Biochemist: Which surface of the target, a DUF1893 domain-containing protein from Eubacteriales, does this 70-residue minibinder cover?

The target sequence is: MNNDIVTASQYLKDKGYTCVFCREDTMYSSTERGVKPLLDFIENGPNLRGFSAADKIVGKAAALLYVLLGVKEVYAPVMSETALYTLAHNGILPLCDCSVKSIRNRSGTGACPMEETVVDIDEPRQAVIAIQNKLNILKERRDEP

The starting binder is: MSEKDREEIERLKRELRSQIERIHDSPELTKHFYFNPELVSDVILSSDDIDVLKMWVKKLEEVMKDWGIR

Backbone model:
Amino acid sequence: MNNDIVTASQYLKDKGYTCVFCREDTMYSSTERGVKPLLDFIENGPNLRGFSAADKIVGKAAALLYVLLGVKEVYAPVMSETALYTLAHNGILPLCDCSVKSIRNRSGTGACPMEETVVDIDEPRQAVIAIQNKLNILKERRDEP
Amino acid sequence: MSEKDREEIERLKRELRSQIERIHDSPELTKHFYFNPELVSDVILSSDDIDVLKMWVKKLEEVMKDWGIR
């Protein structure tokens, strides 16, 4: 069966990728964590319009980036409720194994910084700007004593 | 809003409800992934934009075709 979302989900699970894009015989992937690979694909990647995407975990921030990428459907084992809404509202079929109310930070003590950054943003280009600014702030904090 | 527009919106929403039900009731897709019919329905059927509704009718037709759902 030539079903792109099944293929993408299988590569995601079997190959250690953090995101996979499939359409027919074409595949792209990344092993980088967080939303960075999605930003890289938006800026410098191939045209992913109409691709099926699989991702390890999708919150609202990633969902808004998938809207800009123009994929037709997104699967993730874990997807936040706001991500499901965001994808569906923008015409992207959301598929998951389970949904959660929110994506937590790495320590589990609060909300993910990217999710906080986009909580009140619905326009994808505004989300890109806000996410890039937040990543620069987090990088500067790690580089300071 | 015209009476013609209102009738078209109602027709599109009836079709969308039928499509969502058929996908949810069919094991072809749902044995692989969770399809969240309440969320999808709430988002799609809250629209009164004919172009948005037509887009979803077409997208769900493609899903049913891709998965062999009648």
């Amino acid at each position: 069966m030539n079903n792109d979302i099944v293929t993408a989900s299988q590569y995601l699970k079997d190959k250690g990728y953090t995101c996979v894009f499939c359409r027919e015989d074409t595949m792209y992937s990344s092993t980088e964590r967080g939303v960075k690979p999605l930003l890289d694909f938006i800026e410098n990647g191939p045209n992913l319009r109409g691709f099926s995407a699989a991702d390890k975990i999708v919150g609202k921030a990633a969902a808004l980036l998938y809207v800009l990428l123009g994929v037709k459907e997104v699967y993730a084992p874990v997807m936040s409720e706001t991500a499901l809404y965001t994808l569906a509202h923008n015409g992207i079929l959301p598929l998951c194994d389970c949904s959660v109310k929110s994506i937590r930070n790495r320590s589990g003590t609060g909300a993910c910084p990217m999710e906080e950054t986009v909580v009140d943003i619905d326009e994808p280009r505004q989300a890109v700007i806000a996410i890039q600014n937040k990543l620069n702030i987090l990088k500067e904090r790690r580089d300071e004593p | 809003m015209s009476e013609k527009d209102r009738e078209e919106i109602e027709r599109l929403k009836r079709e969308l409800r039928s499509q969502i039900e058929r996908i949810h009731d069919s094991p072809e897709l749902t044995k692989h992934f969770y399809f969240n019919p309440e969320l999808v329905s709430d988002v799609i059927l809250s629209s009164d934009d004919i172009d948005v509704l037509k887009m979803w009718v077409k997208k769900l037709e493609e899903v049913m075709k891709d998965w062999g759902i009648r």

Structural biologist: It covers two helices and the strands and loops beside them. The binder's Phe33 lies against target Ile5, Val6, Ser9, Tyr75 and Leu95, with binder Trp67 nearby. The binder's third helix meets target Leu84, Tyr85 and Ala88, and its fourth crosses the target loop at Gly91. Every structure and binding outcome here is a computer prediction, not a measurement. Each step alters the parent, meaning the best binder so far, and only improvements are carried forward.

Biochemist: Take F33V+D66E. The binder's Phe33 reaches that broad patch from a loop, and its Asp66, in helix 4, forms a salt bridge with target Lys72. Would this compromise the binder's hold?

Structural biologist: Unlikely; the predicted hold stays about the same. Val33 makes no lasting contact, but Glu66 keeps the bridge and hydrogen-bonds to target Asn3. Binder Phe35 also reaches target Leu95, and binder Val43 target Leu84. These gains may offset the missing ring.

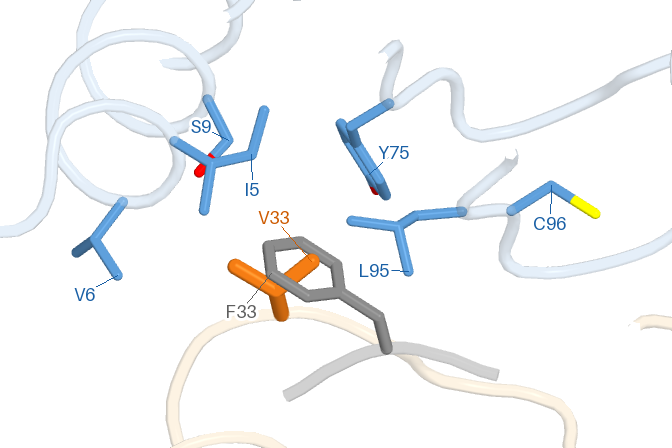
F33V beside target Ile5, Tyr75 and Leu95, with the old side chain gray, the new one orange and target residues blue. These views use one predicted model apiece and draw its polar contacts as dashes; a bond that most other predictions lack is treated as absent in the text.

Biochemist: Binder Lys59, in helix 4, rests on target Gly91 and hydrogen-bonds to its backbone. Could K59N boost binding?

Structural biologist: No, predicted binding stays level. Asn59 keeps the hydrogen bond, suggesting that neither lysine's length nor its charge is essential.

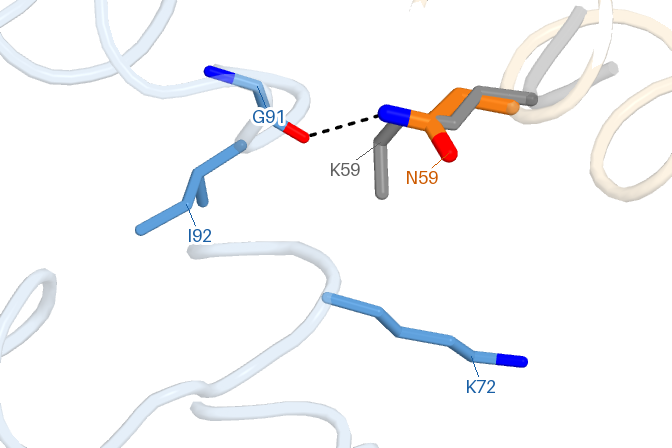
K59N near target Lys72, Gly91 and Ile92.

Biochemist: K59Y replaces that same lysine against target Gly91. Is the binder then worse than the parent?

Structural biologist: Yes, it is predicted to bind far worse. It cannot be placed reliably, so there are no contacts to interpret. A bulky, rigid ring may fit poorly against this loop.

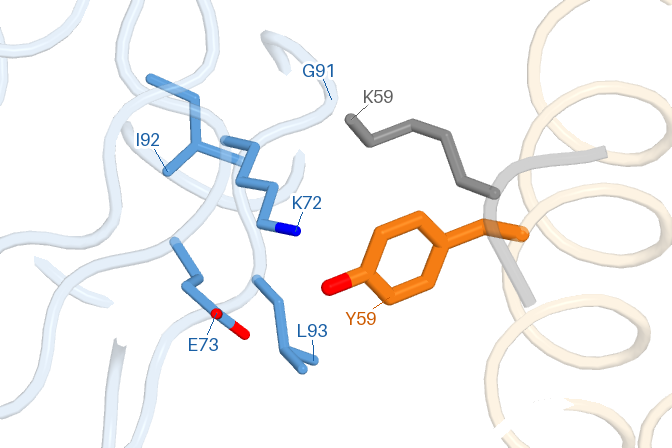
K59Y with target Lys72, Glu73, Gly91 and Leu93.

Biochemist: F33Y+L39V alters the binder's ring over target Tyr75 and Leu95, and its helix 3 leucine against target Leu84. Would you expect this to destabilise the complex?

Structural biologist: No, modelled stability is about the same. Tyr33 still covers target Ser9, Tyr75 and Leu95, and hydrogen-bonds to Ser9 and the Ile5 backbone. Val39 touches target Leu84 and Tyr85. The added hydroxyl is probably tolerated because it finds polar partners.

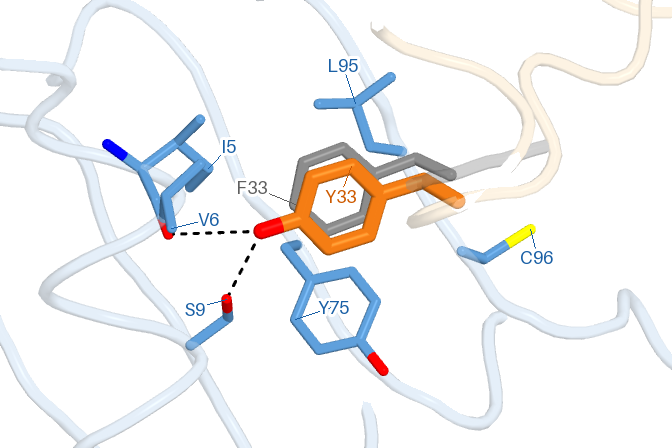
F33Y among target Ile5, Ser9, Tyr75 and Leu95.

Biochemist: Back at binder Lys59, bonded to target Gly91, how would you classify K59L: enhancing, neutral or detrimental for affinity?

Structural biologist: Detrimental, in the prediction. No dependable binding arrangement emerges. Leucine has no polar tip, and this position may prefer a side chain that interacts well with backbone or water.

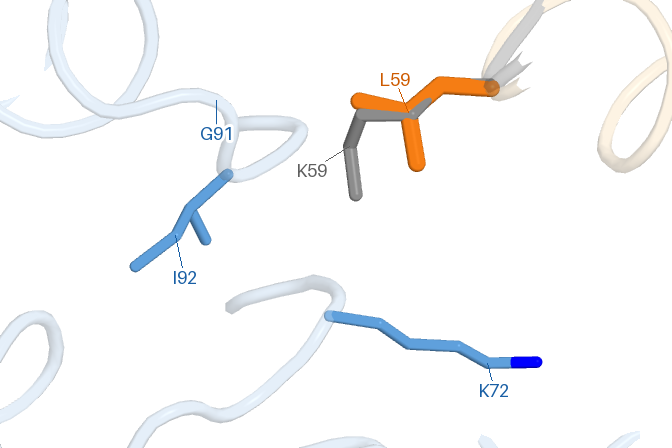
K59L laid onto the earlier design's pose, near target Lys72, Gly91 and Ile92.

Biochemist: Binder Val40, in helix 3, has no consistent contact with the target. Would V40I compromise the hold?

Structural biologist: Unlikely; the hold is predicted to tighten, and V40I joins the parent. Ile40 reaches target Pro94. Its extra carbon plausibly closes a small gap between nonpolar surfaces.

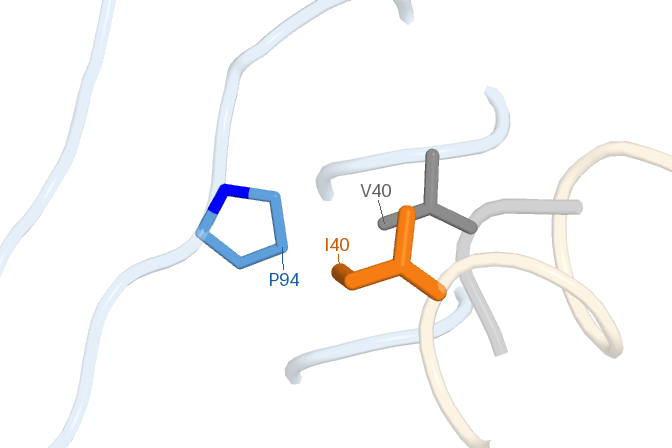
V40I and target Pro94.

Biochemist: Could F33I boost binding? The binder's Phe33 still spans target Ile5, Val6, Ser9, Tyr75 and Leu95.

Structural biologist: No, it reduces predicted binding. Ile33 retains only target Tyr75 and Leu95, and binder His32 loses its contact with target Val6. Despite gains elsewhere, a branched side chain seems unable to replace a ring that reaches across to the target helix.

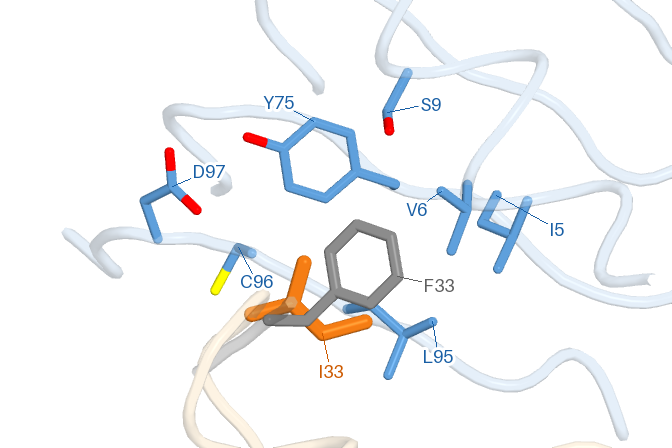
F33I with target Ile5, Val6, Ser9, Tyr75 and Leu95.

Biochemist: In this parent, binder Lys59 just hydrogen-bonds to the backbone of target Gly91. Is the binder worse after K59R?

Structural biologist: No, it is expected to bind about the same. Arg59 loses that bond and only grazes target Lys72, Glu73 and Leu93. The bond therefore looks dispensable; what lysine, asparagine and arginine share is strong polarity.

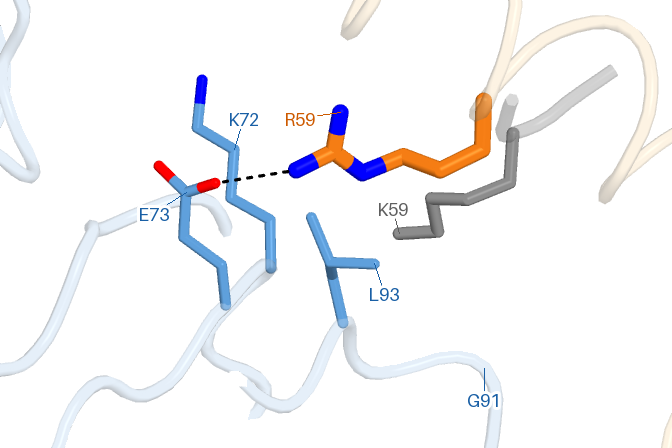
K59R near target Lys72, Glu73, Gly91 and Leu93.

Biochemist: F33V+V43F takes the binder's ring off the target patch around Tyr75 and adds one in helix 3, where binder Val43 meets target Tyr85 and Ala88. Should that destabilise the complex?

Structural biologist: Yes, the modelled complex is less stable. Val33 touches only target Leu95, while Phe43 keeps valine's partners and adds target His89. Binder Phe35 gains target Leu93 and Leu95. Losing Phe33 may contribute, but F33V is tolerated alongside D66E, so neither substitution can take sole blame.

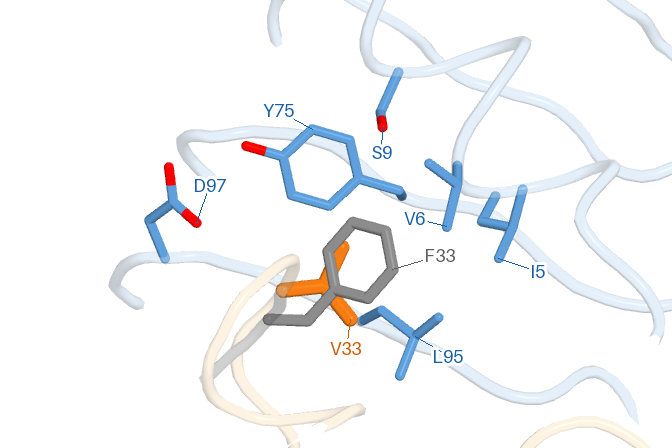
F33V facing target Ile5, Val6, Tyr75 and Leu95.

Biochemist: V52H+D66E changes two positions in binder helix 4. Val52 has no regular target partner, and Asp66 pairs with target Lys72. Is the effect on affinity enhancing, neutral or detrimental?

Structural biologist: Enhancing, as computed, and both substitutions enter the parent alongside V40I. His52 brushes target Ala88 and His89. Glu66 keeps the salt bridge but approaches the like charge of target Glu73. These contacts don't readily explain the gain, and neither substitution is tested alone.

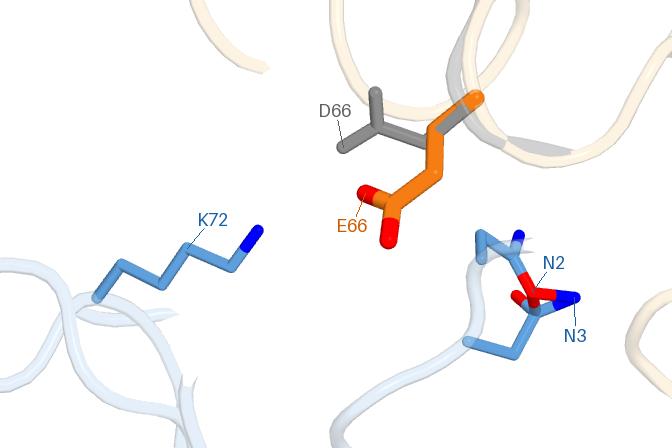
D66E with target Asn2, Asn3 and Lys72.

Biochemist: Binder Leu39 now only skims target Leu84 and Ser99, while binder Glu66 sits by target Lys72 and Glu73. Would L39I+E66K loosen the hold?

Structural biologist: Unlikely; the computed hold is much the same. Ile39 contacts target Glu81, Leu84 and Tyr85. Lys66 bridges to target Glu73 but lies near target Lys72. With opposite charges adjacent on the target, the reversal probably exchanges one attraction and repulsion for another.

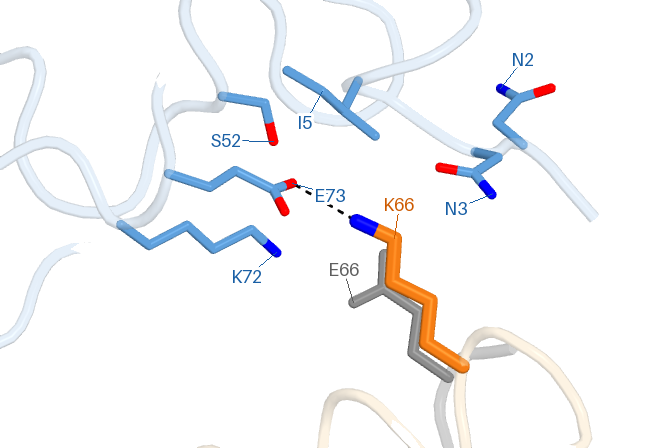
E66K beside target Asn3, Lys72 and Glu73.

Biochemist: Binder Trp56, in helix 4, lies across target Ala88, Gly91, Ile92 and Leu93, and hydrogen-bonds to the Ala88 backbone. Could W56M strengthen binding?

Structural biologist: No, predicted binding falls sharply. Met56 touches only target Gly91. Methionine is hydrophobic, but it lacks both the broad face and the NH donor of the indole ring, which likely explains the loss.

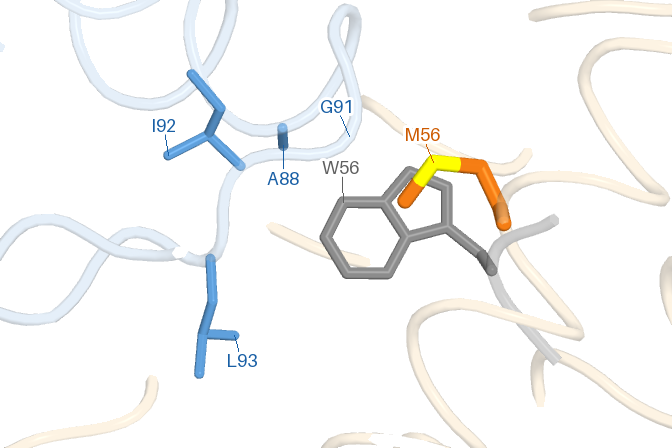
W56M against target Ala88, Gly91, Ile92 and Leu93.

Biochemist: The binder's loop residue Tyr34 leans on target Asp97. Does Y34H make a worse binder than the parent?

Structural biologist: No, it is predicted to bind about equally well. His34 also leans on target Asp97, so a smaller ring seems sufficient.

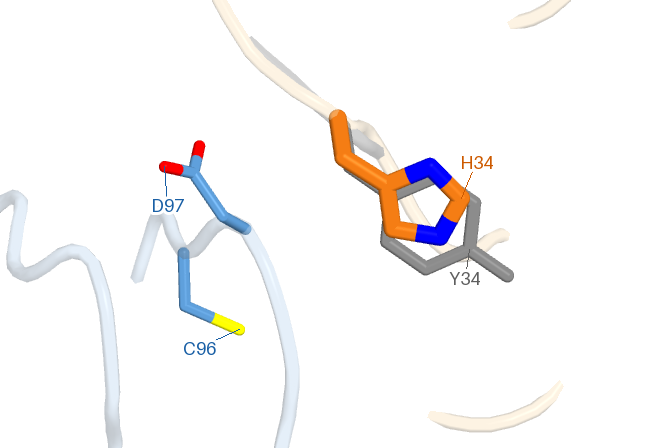
Y34H next to target Cys96 and Asp97.

Biochemist: W56Y+V63I replaces the binder's tryptophan over target Ala88 and the Gly91 loop, plus a helix 4 valine that grazes target Leu93. Would you expect a less stable complex?

Structural biologist: Yes, far less stable in the prediction, with no trustworthy placement of the binder. This step cannot separate the substitutions, though W56M makes the lost tryptophan the likelier cause. Tyrosine may not reproduce its shape or hydrogen-bond geometry.

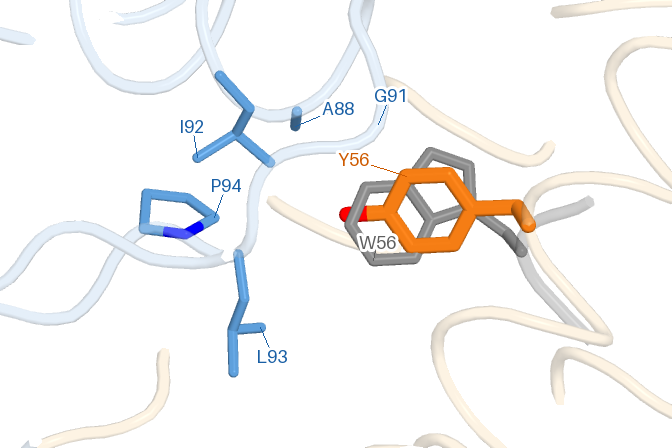
W56Y with target Ala88, Gly91, Leu93 and Pro94.

Biochemist: How would you classify V63T, at the binder's light contact with target Leu93?

Structural biologist: Neutral for predicted affinity. Thr63 touches target Leu93 just as lightly. Threonine resembles valine in shape, and so marginal a contact probably imposes little penalty on its hydroxyl.

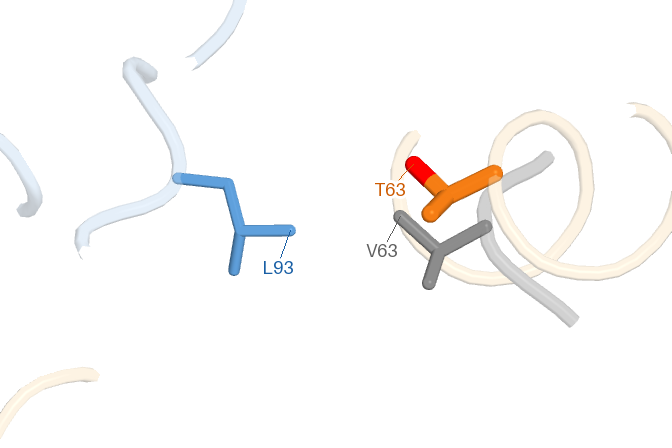
V63T and target Leu93.

Biochemist: Binder Trp67, in helix 4, sits against target Asn3, Ile5 and Val6. Would W67F compromise the hold?

Structural biologist: Unlikely; the modelled hold tightens, and W67F is carried forward. Phe67 keeps the same partners. Elsewhere, binder Val43 gains target Leu84, while binder Ile40 leaves target Pro94. The smaller ring may let the binder settle more comfortably, though the contacts alone don't establish why.

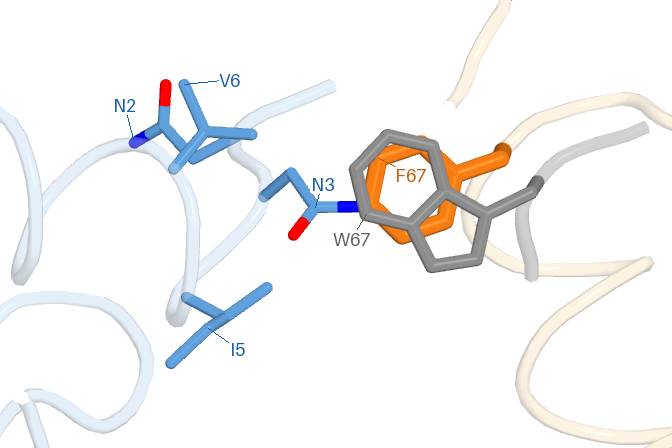
W67F near target Asn3, Ile5 and Val6.

Biochemist: In the new parent, binder Leu39 rests against target Leu84. Could L39I alone boost binding?

Structural biologist: No, it is expected to weaken binding. Ile39 still meets target Leu84, but binder Val43 loses that contact. Others appear, including a backbone hydrogen bond between binder Tyr34 and target Cys96, so the contacts offer no clear explanation.

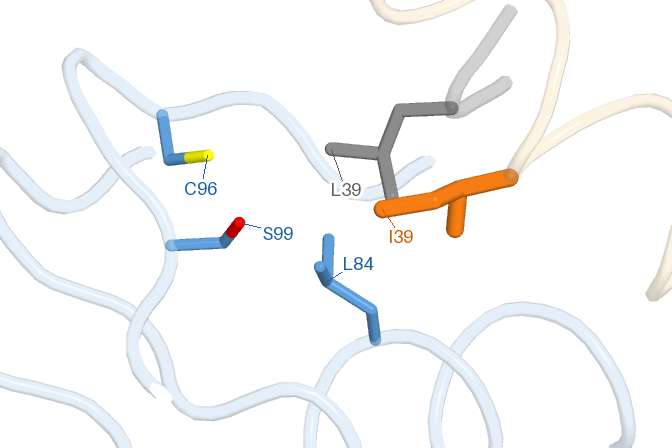
L39I with target Leu84, Cys96 and Ser99.

Biochemist: Y34H+N36P changes the binder loop, where Tyr34 touches target Asp97 and binder Asn36 has no stable target contact. Is the result worse than the parent?

Structural biologist: Yes, it is predicted to bind worse. His34 keeps target Asp97 and pairs its backbone with target Cys96. Pro36 only skims target Leu84, which binder Leu39 and Val43 both lose. Since Y34H alone is neutral in an earlier parent, proline's rigid backbone is a plausible, unproven cause.

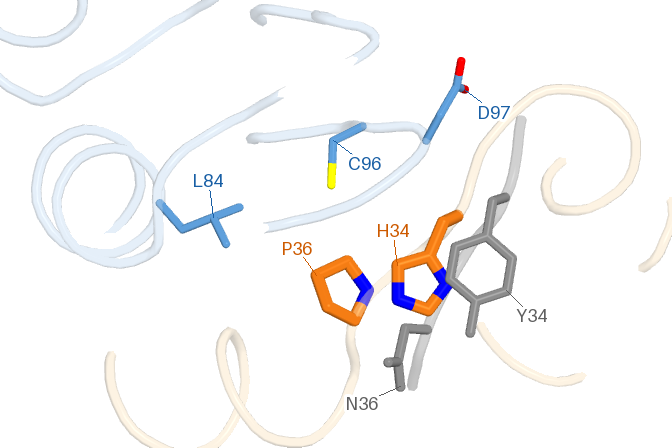
Y34H+N36P near target Leu84, Cys96 and Asp97.

Biochemist: And Y34H+L39I, at the binder's contacts with target Asp97 and Leu84, respectively? Would that destabilise the complex?

Structural biologist: No, computed stability stays about level. Both contacts persist, His34 makes a backbone hydrogen bond with target Cys96, and Ile39 adds target Tyr85, to which binder Asp42 now hydrogen-bonds. Those additions may offset the cost of L39I alone.

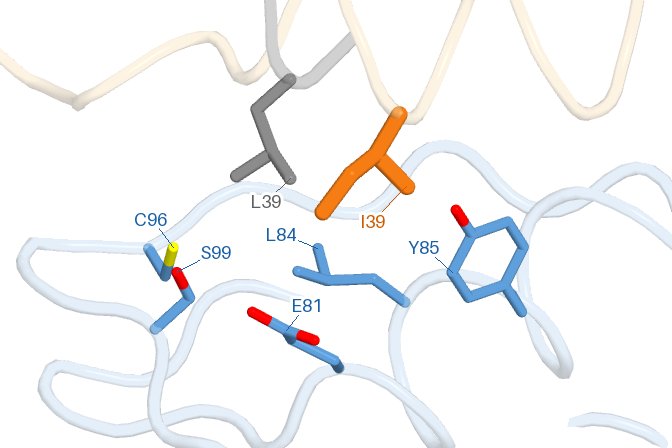
L39I among target Glu81, Leu84 and Tyr85.

Biochemist: Which design comes out best overall?

Structural biologist: The one carrying V40I+V52H+D66E+W67F. It is predicted to bind far better than the starting binder, and its interface is modelled with confidence.

Its sequence is: MSEKDREEIERLKRELRSQIERIHDSPELTKHFYFNPELISDVILSSDDIDHLKMWVKKLEEVMKEFGIR

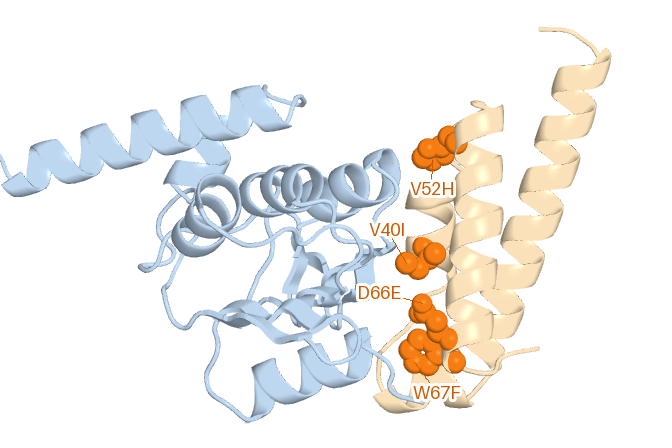
The whole final complex, with the target pale blue, the binder pale orange and side chains that differ from the start as orange spheres.

Biochemist: So what does this target want from a binder?

Structural biologist: The predictions favor an interface carried by aromatic rings. Binder position 56 wants tryptophan, covering the target's Gly91 loop and bonding to its Ala88 backbone. Position 33 suits phenylalanine, or perhaps tyrosine, spanning from the target's first helix to its Tyr75 and Leu95. At 67, phenylalanine does better than tryptophan against target Asn3, Ile5 and Val6.

Around these, they favor the binder's aliphatic Leu39, Ile40 and Val43, and its His52 and Glu66 as a pair. Binder position 59 accepts strongly polar side chains, while 34 tolerates histidine and 63 threonine. They argue against replacing Trp56, putting leucine or tyrosine at 59, or using isoleucine alone at 33 or 39. Proline at 36 and phenylalanine at 43 also deserve caution, although each appears only alongside another substitution.